The target is a helix-turn-helix domain protein.

Target sequence: MPAHSPKFLFGKSIRTLREERGYSQEELAERAGLHRNYVGGIERGERNVGLENIVKLAKALSVKSRDLFESLP

Starting antibody Fv, with heavy (H:) and light (L:) chains each numbered sequentially: VH: QVQLVQSGAEVKKPGSSVKVSCKASGYTYRNLIINWVRQAPGQGLEWMGEIDLYYGNTYYNEKFKAKATITADKSTSTAYMELSSLRSEDTAVYYCARRGGGRIIGFAYWGQGTTVTVSS VL: DIQMTQSPSSLSASVGDRVTITCRASQDISKYLNWYQQKPGKAPKLLIYYADKLQSGVPSRFSGSGSGTDFTFTISSLQPEDIATYFCQQKGRFSWTFGGGTKVEIK

In silico complex, binder last:
Amino acid sequence: MPAHSPKFLFGKSIRTLREERGYSQEELAERAGLHRNYVGGIERGERNVGLENIVKLAKALSVKSRDLFESLP
Amino acid sequence: QVQLVQSGAEVKKPGSSVKVSCKASGYTYRNLIINWVRQAPGQGLEWMGEIDLYYGNTYYNEKFKAKATITADKSTSTAYMELSSLRSEDTAVYYCARRGGGRIIGFAYWGQGTTVTVSS
Amino acid sequence: DIQMTQSPSSLSASVGDRVTITCRASQDISKYLNWYQQKPGKAPKLLIYYADKLQSGVPSRFSGSGSGTDFTFTISSLQPEDIATYFCQQKGRFSWTFGGGTKVEIK
Repeated sequence: MPAHSPKFLFGKSIRTLREERGYSQEELAERAGLHRNYVGGIERGERNVGLENIVKLAKALSVKSRDLFESLP
Repeated sequence: QVQLVQSGAEVKKPGSSVKVSCKASGYTYRNLIINWVRQAPGQGLEWMGEIDLYYGNTYYNEKFKAKATITADKSTSTAYMELSSLRSEDTAVYYCARRGGGRIIGFAYWGQGTTVTVSS
Repeated sequence: DIQMTQSPSSLSASVGDRVTITCRASQDISKYLNWYQQKPGKAPKLLIYYADKLQSGVPSRFSGSGSGTDFTFTISSLQPEDIATYFCQQKGRFSWTFGGGTKVEIK
């Protein structure tokens, strides 16, 4: 595994918060108004997530947007 | 510290409505949701629904979707649950509850309960 | 829809006895199962989360185990203060479900 990219670190944060709430990727996607495959790609670090979708994820996870970035530089 | 303080007991007539409050104090990092749970006399626990205190989004147990309306006042950190068209079978203790932080999935914090009695 | 079957519905045991309560899920729920104690007139108290993790401040005589569909809650040596009703709880999709409860009494 190369040095942790921003996409990887963000994806890990999303997965951690989702699992802490007991949500499946499908439930998180439905809560966020996103496609399940997109959520899966985010968690694997495969997506460069836009600002609007970041806010949708924060709302769906019931955290403030800044909480999604604790592991990023 | 995290505390959930609920409004006092209510005695209501059939056909009326009641609004129960749950004030959250103490900061629960990365956990904005309040859950509502009912317990009829001598019965088990039933999850009724949840609300995000900051964003306001709600999810309901389908069984209670027509009976309960869950709202929040972000400025006071207070969740509300209104029960409509009360019947005798709505007599129960109503709790608010909140998940623990981090990997604590279970409801670590509970309000003291609000007894709602529906009698003619 | 995930159904939870909790057994027994009640039991009587002596102080010092080992007490075992089970919950079965209608489908695989991994380890997303919690255990609560409720004394009369009081709110439930979380004892065990994620099947086998002991909540802070809970005595070590309480334990949980299991994964998938079959879960066990154990009190290794029953104490007088353990008289209560015990509930399991699981996380479903957009919902939470409690087991029917087990009333524990002292003989």

All structures and binding effects described here are computed predictions, not laboratory measurements.

## Trial 1: L:Tyr32Glu

L:Tyr32, in CDR-L1, rests against target Gly22. Is the L:Tyr32Glu variant a stronger or weaker binder than the starting design?

Prediction: Much weaker, so the starting design remains the incumbent. No reliable bound structure emerges. Glutamate probably covers the glycine poorly compared with a flat ring, and it brings negative charge toward an acidic stretch of the target.

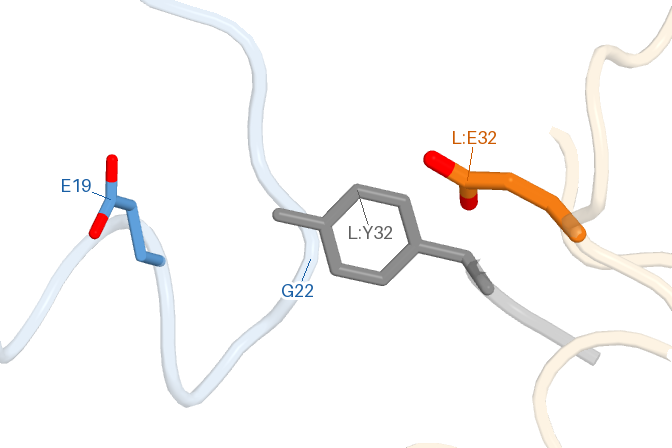
L:Tyr32Glu, with the old side chain in gray, the new one in orange, and target Glu19 and Gly22 in blue. Only one of the repeated predictions is pictured each time, with dashes for its possible hydrogen bonds; only those that persist from model to model count as bonds in the text.

## Trial 2: H:Leu32Tyr

H:Leu32, in CDR-H1, touches target Ser62 and Val63. Is it correct to say that H:Leu32Tyr outperforms the incumbent?

Prediction: Yes; it is expected to bind better and becomes the incumbent. Tyrosine keeps both contacts, and its backbone hydrogen-bonds to Ser62, although H:Asp52 stops packing there. The larger residue may settle the loop more favorably.

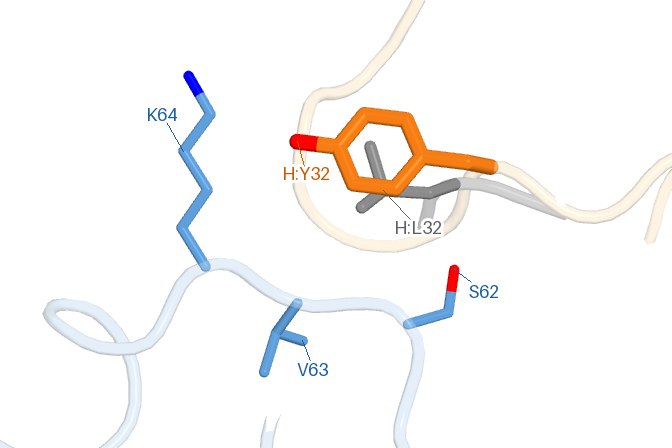
H:Leu32Tyr with target Ser62, Val63 and Lys64.

## Trial 3: H:Arg30Asn/H:Asp52Ser

H:Arg30, in CDR-H1, forms a salt bridge with target Glu70, touches Val63 and Asp67, and hydrogen-bonds through its backbone to Arg21. H:Asp52, in CDR-H2, hydrogen-bonds to target Ser62. How does H:Arg30Asn/H:Asp52Ser affect affinity?

Prediction: Affinity increases, and both swaps are carried forward. The new residues keep all these contacts except the salt bridge. Elsewhere, H:Asn57 gains a hydrogen bond to the target Lys59 backbone, while H:Tyr32 and L:Phe94 each lose one. Small, neutral polar residues may fit more comfortably here, but neither swap can be credited alone.

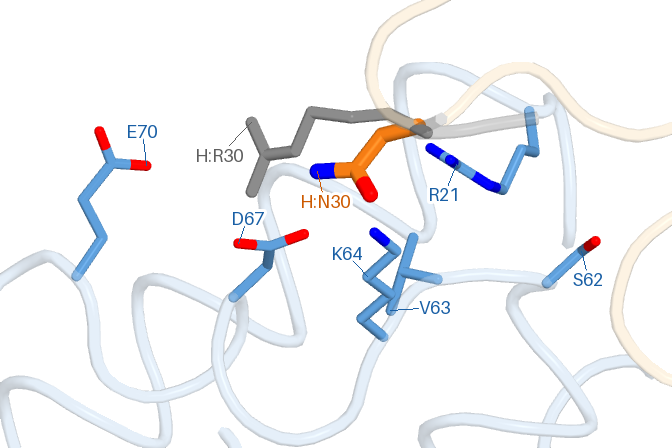
H:Arg30Asn with target residues including Arg21, Val63, Asp67 and Glu70.

## Trial 4: H:Tyr59Glu

H:Tyr59, in CDR-H2, lies against target Arg31. Does H:Tyr59Glu make a stronger or weaker binder than the incumbent?

Prediction: Much weaker, and the swap is dropped. The variant cannot be placed reliably on the target. Although glutamate could pair with arginine, the ring's broad surface seems to matter more, and H:Glu50 already offers Arg31 a negative charge.

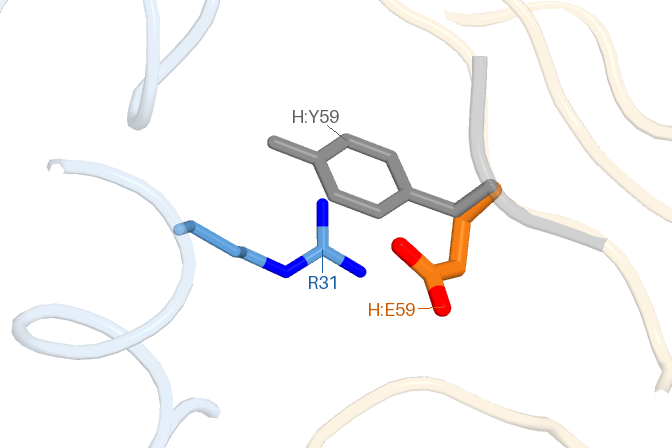
H:Tyr59Glu, overlaid on the incumbent's pose, with target Arg31.

## Trial 5: H:Tyr54Ile/H:Tyr55Pro

In CDR-H2, H:Tyr54 touches target Lys64. H:Tyr55 nestles against target Ala58, Lys59, Ser62 and Val63 and hydrogen-bonds to the Val63 backbone. Does H:Tyr54Ile/H:Tyr55Pro outperform the incumbent?

Prediction: No; it falls far short and is discarded. No convincing complex forms in the model. Losing two rings probably removes substantial packing, and proline may distort the loop, but these effects cannot be separated here.

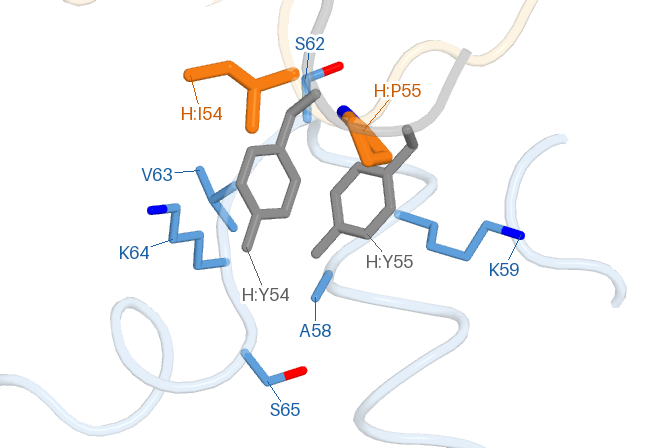
H:Tyr54Ile/H:Tyr55Pro with target Ala58, Lys59 and Ser62 through Ser65.

## Trial 6: H:Ile105Val

H:Ile105, in CDR-H3, leans on target Glu20. What does H:Ile105Val do to affinity?

Prediction: There is no discernible effect, so isoleucine stays. Valine only grazes target residues 19 to 22, while H:Arg99 gains contact with Glu20 and H:Arg103 forms a salt bridge with Glu19. These gains may offset the lost packing.

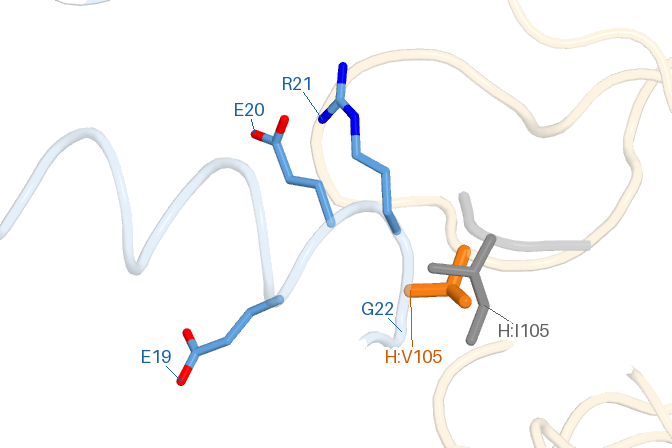
H:Ile105Val with target Glu19, Glu20, Arg21 and Gly22.

## Trial 7: H:Tyr55Ile

H:Tyr55 spans the end of a target helix (Ala58, Lys59) and the following loop (Ser62, Val63). Is the H:Tyr55Ile variant stronger or weaker than the incumbent?

Prediction: Much weaker, so tyrosine stays. No dependable binding arrangement is found. Hydrophobicity alone appears insufficient, since isoleucine lacks both the ring's reach and a hydroxyl to bond with the Val63 backbone.

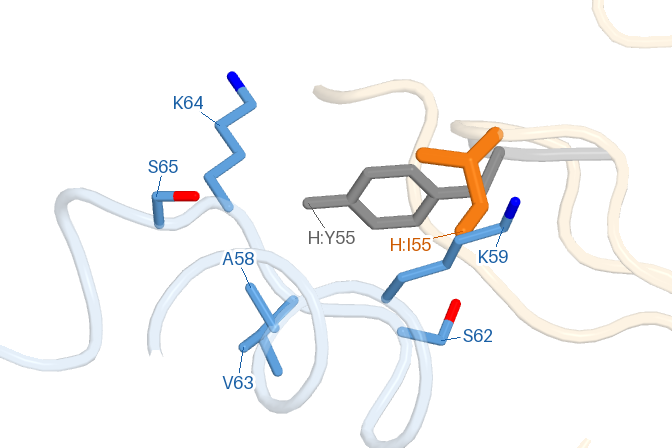
H:Tyr55Ile, overlaid on the incumbent's pose, with target Ala58, Lys59 and Ser62 through Ser65.

## Trial 8: H:Tyr55Arg/H:Tyr59Phe

H:Tyr55 sits against the target patch around Ser62, and H:Tyr59 against target Arg31. Is it correct to say that H:Tyr55Arg/H:Tyr59Phe binds better than the incumbent?

Prediction: No; it binds far worse, and neither swap is kept. Its placement on the target is uncertain. Given trial 7, losing H:Tyr55 could be explanation enough, which leaves the effect of H:Tyr59Phe alone unknown.

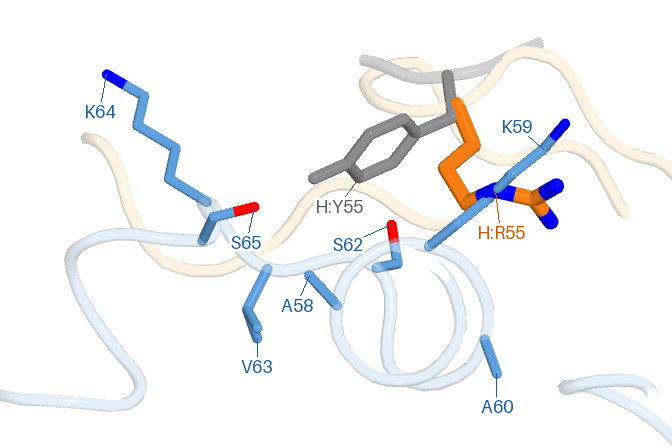
H:Tyr55Arg, overlaid on the incumbent's pose, with target residues including Ala58, Lys59, Ser62 and Val63.

## Trial 9: H:Tyr59Arg

The H:Tyr59 ring contacts Arg31 on a target helix. What is the effect of H:Tyr59Arg on affinity?

Prediction: Affinity decreases, and the incumbent stands. Arginine still touches Arg31 and adds a salt bridge to target Glu30, but it brings two positive charges together, and H:Asn57 loses its hydrogen bond. Since glutamate also fares poorly, this position seems to prefer a neutral ring to either charge.

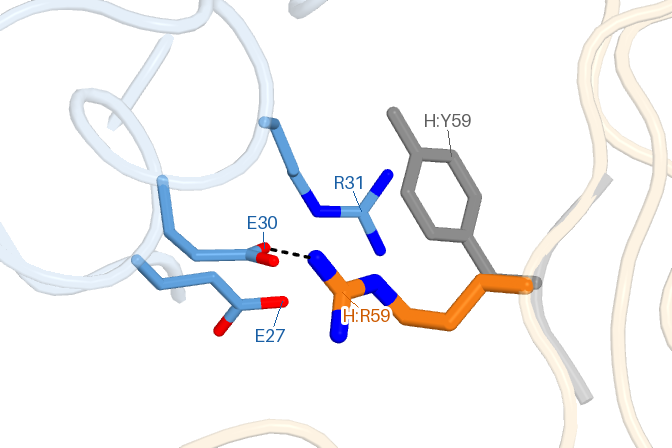
H:Tyr59Arg with target Glu27, Glu30 and Arg31.

## Trial 10: H:Tyr29Arg

H:Tyr29, in CDR-H1, touches target Asp67 and hydrogen-bonds to Glu70. Is H:Tyr29Arg a stronger or weaker binder than the incumbent?

Prediction: Neither; it is about on par and is not adopted. Arginine forms salt bridges with both acidic residues. These probably just replace what tyrosine contributes, as charged groups must shed water to pair.

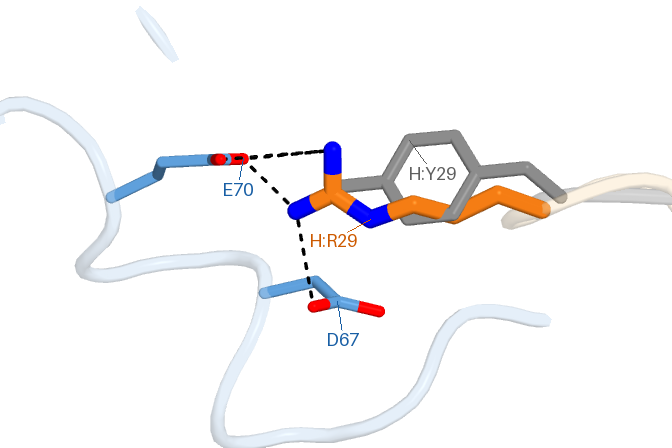
H:Tyr29Arg with target Asp67 and Glu70.

## Trial 11: H:Arg99Leu

H:Arg99, in CDR-H3, presses against target Arg21, with their positive charges close. Does H:Arg99Leu outperform the incumbent?

Prediction: Yes, and it becomes the new incumbent. Leucine only brushes target Glu20 and Arg21, so relief of charge repulsion is the likely benefit. H:Asn31 now touches Arg21 and the H:Tyr32 backbone makes two hydrogen bonds to target Ser62, although H:Tyr29 loses its contacts and H:Asn57 its hydrogen bond.

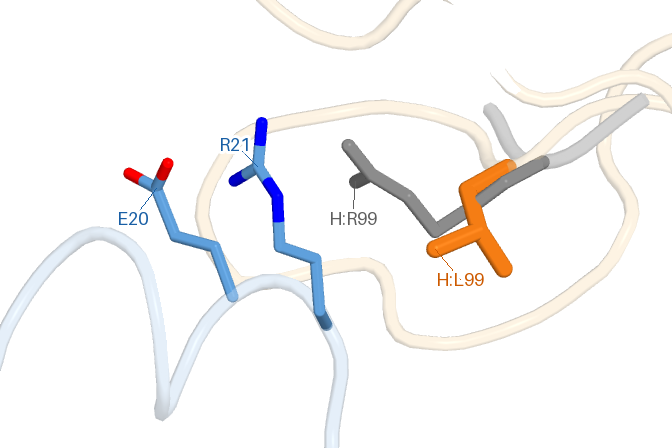
H:Arg99Leu with target Glu20 and Arg21.

## Trial 12: L:Lys91Leu

L:Lys91, in CDR-L3, lies on target Tyr23 and forms a salt bridge with Glu27, close to the positive Arg31. How does L:Lys91Leu affect affinity?

Prediction: Affinity decreases sharply, so lysine stays. Leucine scarcely reaches target Gly22, and new Tyr23 contacts from H:Glu50 and L:Trp96 do not compensate. Lysine's salt bridge and packing apparently outweigh any repulsion from Arg31.

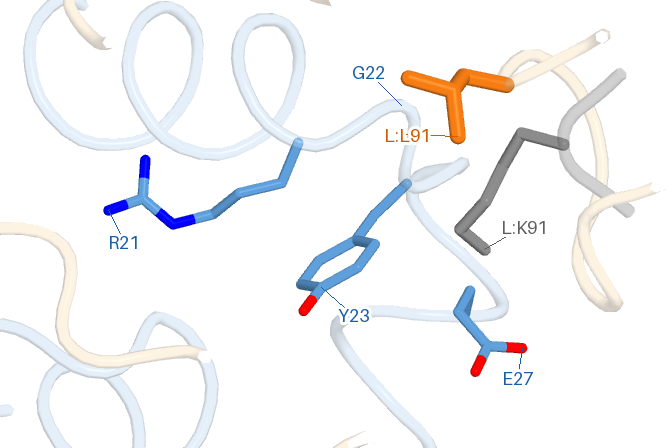
L:Lys91Leu with target Arg21, Gly22, Tyr23 and Glu27.

## Trial 13: H:Ser52Glu/H:Tyr59Glu

H:Ser52 hydrogen-bonds to target Ser62, while H:Tyr59 rests on target Arg31. Is the H:Ser52Glu/H:Tyr59Glu variant stronger or weaker than the incumbent?

Prediction: Much weaker, and both swaps are dropped. No trustworthy complex emerges. H:Tyr59Glu is very damaging alone in trial 4, so this result says little about glutamate at H:52.

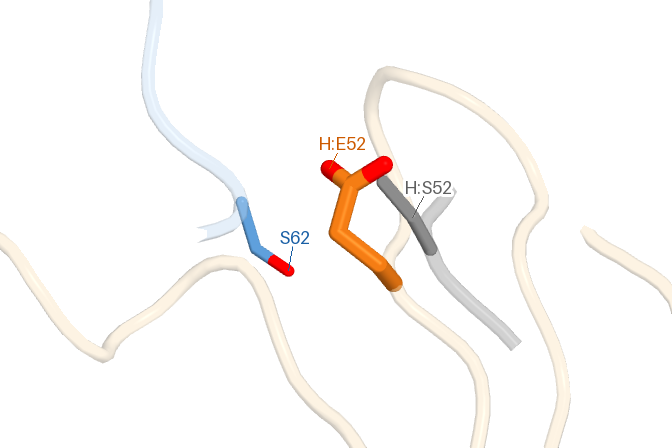
H:Ser52Glu with target Ser62.

## Trial 14: H:Tyr32Pro/H:Leu99Arg

H:Tyr32 bonds through its backbone to target Ser62 and touches Val63 and Lys64. H:Leu99 skims target Glu20 and Arg21. Is it correct to say that H:Tyr32Pro/H:Leu99Arg outperforms the incumbent?

Prediction: No; it underperforms by a wide margin and is discarded. Proline, which has no backbone NH, touches Ser62 without hydrogen-bonding. Arginine bonds to the Glu20 backbone but restores the positive charge beside Arg21. Both swaps plausibly contribute to the loss.

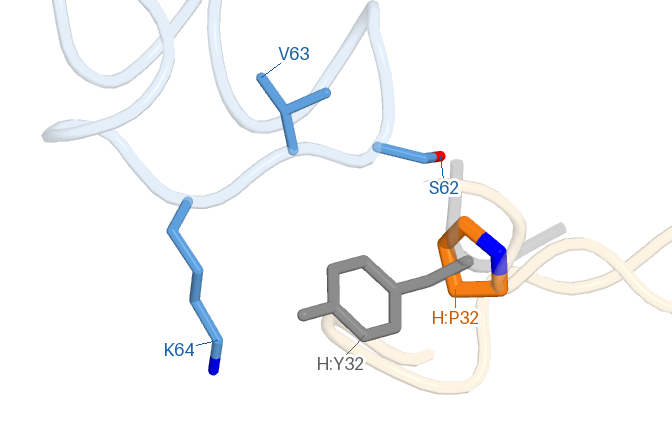
H:Tyr32Pro with target Ser62, Val63 and Lys64.

## Trial 15: H:Tyr55Asp

H:Tyr55 still contacts target Ala58, Lys59, Ser62 and Val63. What does H:Tyr55Asp do to affinity?

Prediction: Affinity decreases greatly, and the incumbent stands. Aspartate makes only glancing contact with Lys59, and H:Tyr32 loses its bonds to Ser62. A short acid seems unable to replace the ring, even beside a lysine.

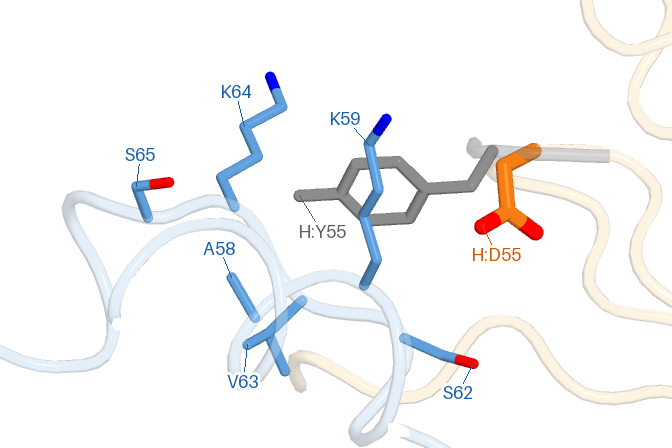
H:Tyr55Asp with target Ala58, Lys59 and Ser62 through Ser65.

## What the predictions favor

The best design carries H:Arg30Asn/H:Leu32Tyr/H:Asp52Ser/H:Arg99Leu. It is predicted to bind far better than the starting design, with a confidently modelled interface.

Final sequence: VH: QVQLVQSGAEVKKPGSSVKVSCKASGYTYNNYIINWVRQAPGQGLEWMGEISLYYGNTYYNEKFKAKATITADKSTSTAYMELSSLRSEDTAVYYCARLGGGRIIGFAYWGQGTTVTVSS VL: DIQMTQSPSSLSASVGDRVTITCRASQDISKYLNWYQQKPGKAPKLLIYYADKLQSGVPSRFSGSGSGTDFTFTISSLQPEDIATYFCQQKGRFSWTFGGGTKVEIK

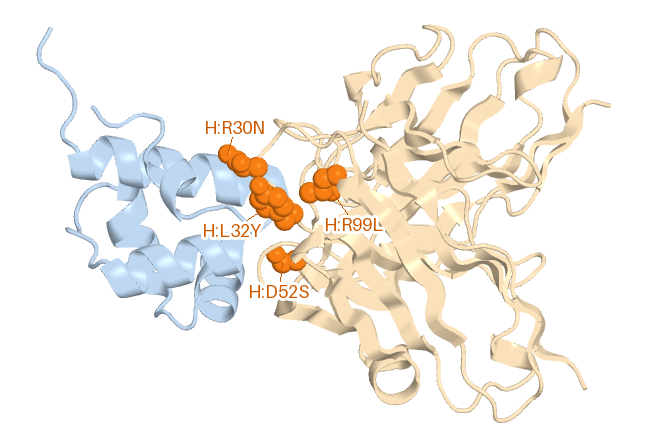
The final complex, with the target in pale blue, the binder in pale orange and the swapped side chains as orange spheres.

The predictions favor aromatic packing at three positions: H:Tyr55 against target Ala58, Lys59, Ser62 and Val63, H:Tyr59 against target Arg31, and L:Tyr32 near target Gly22. They also favor lysine at L:91 to pair with target Glu27, and tyrosine at H:32 with its backbone bonded to target Ser62. H:Glu50 and L:Arg93 form further salt bridges, though their importance is untested.

Neutral leucine is preferred to arginine at H:99, beside target Arg21, and small, neutral polar residues are favored as a pair at H:30 and H:52. H:29 tolerates arginine and H:105 valine, without predicted gain.

The predictions argue against trading the key rings for charged or aliphatic side chains, even when an opposite charge lies nearby. Proline at H:32 or H:55 is also suspect, though it is tried only alongside other swaps. Before removing a charge to ease repulsion, check whether it also makes a salt bridge.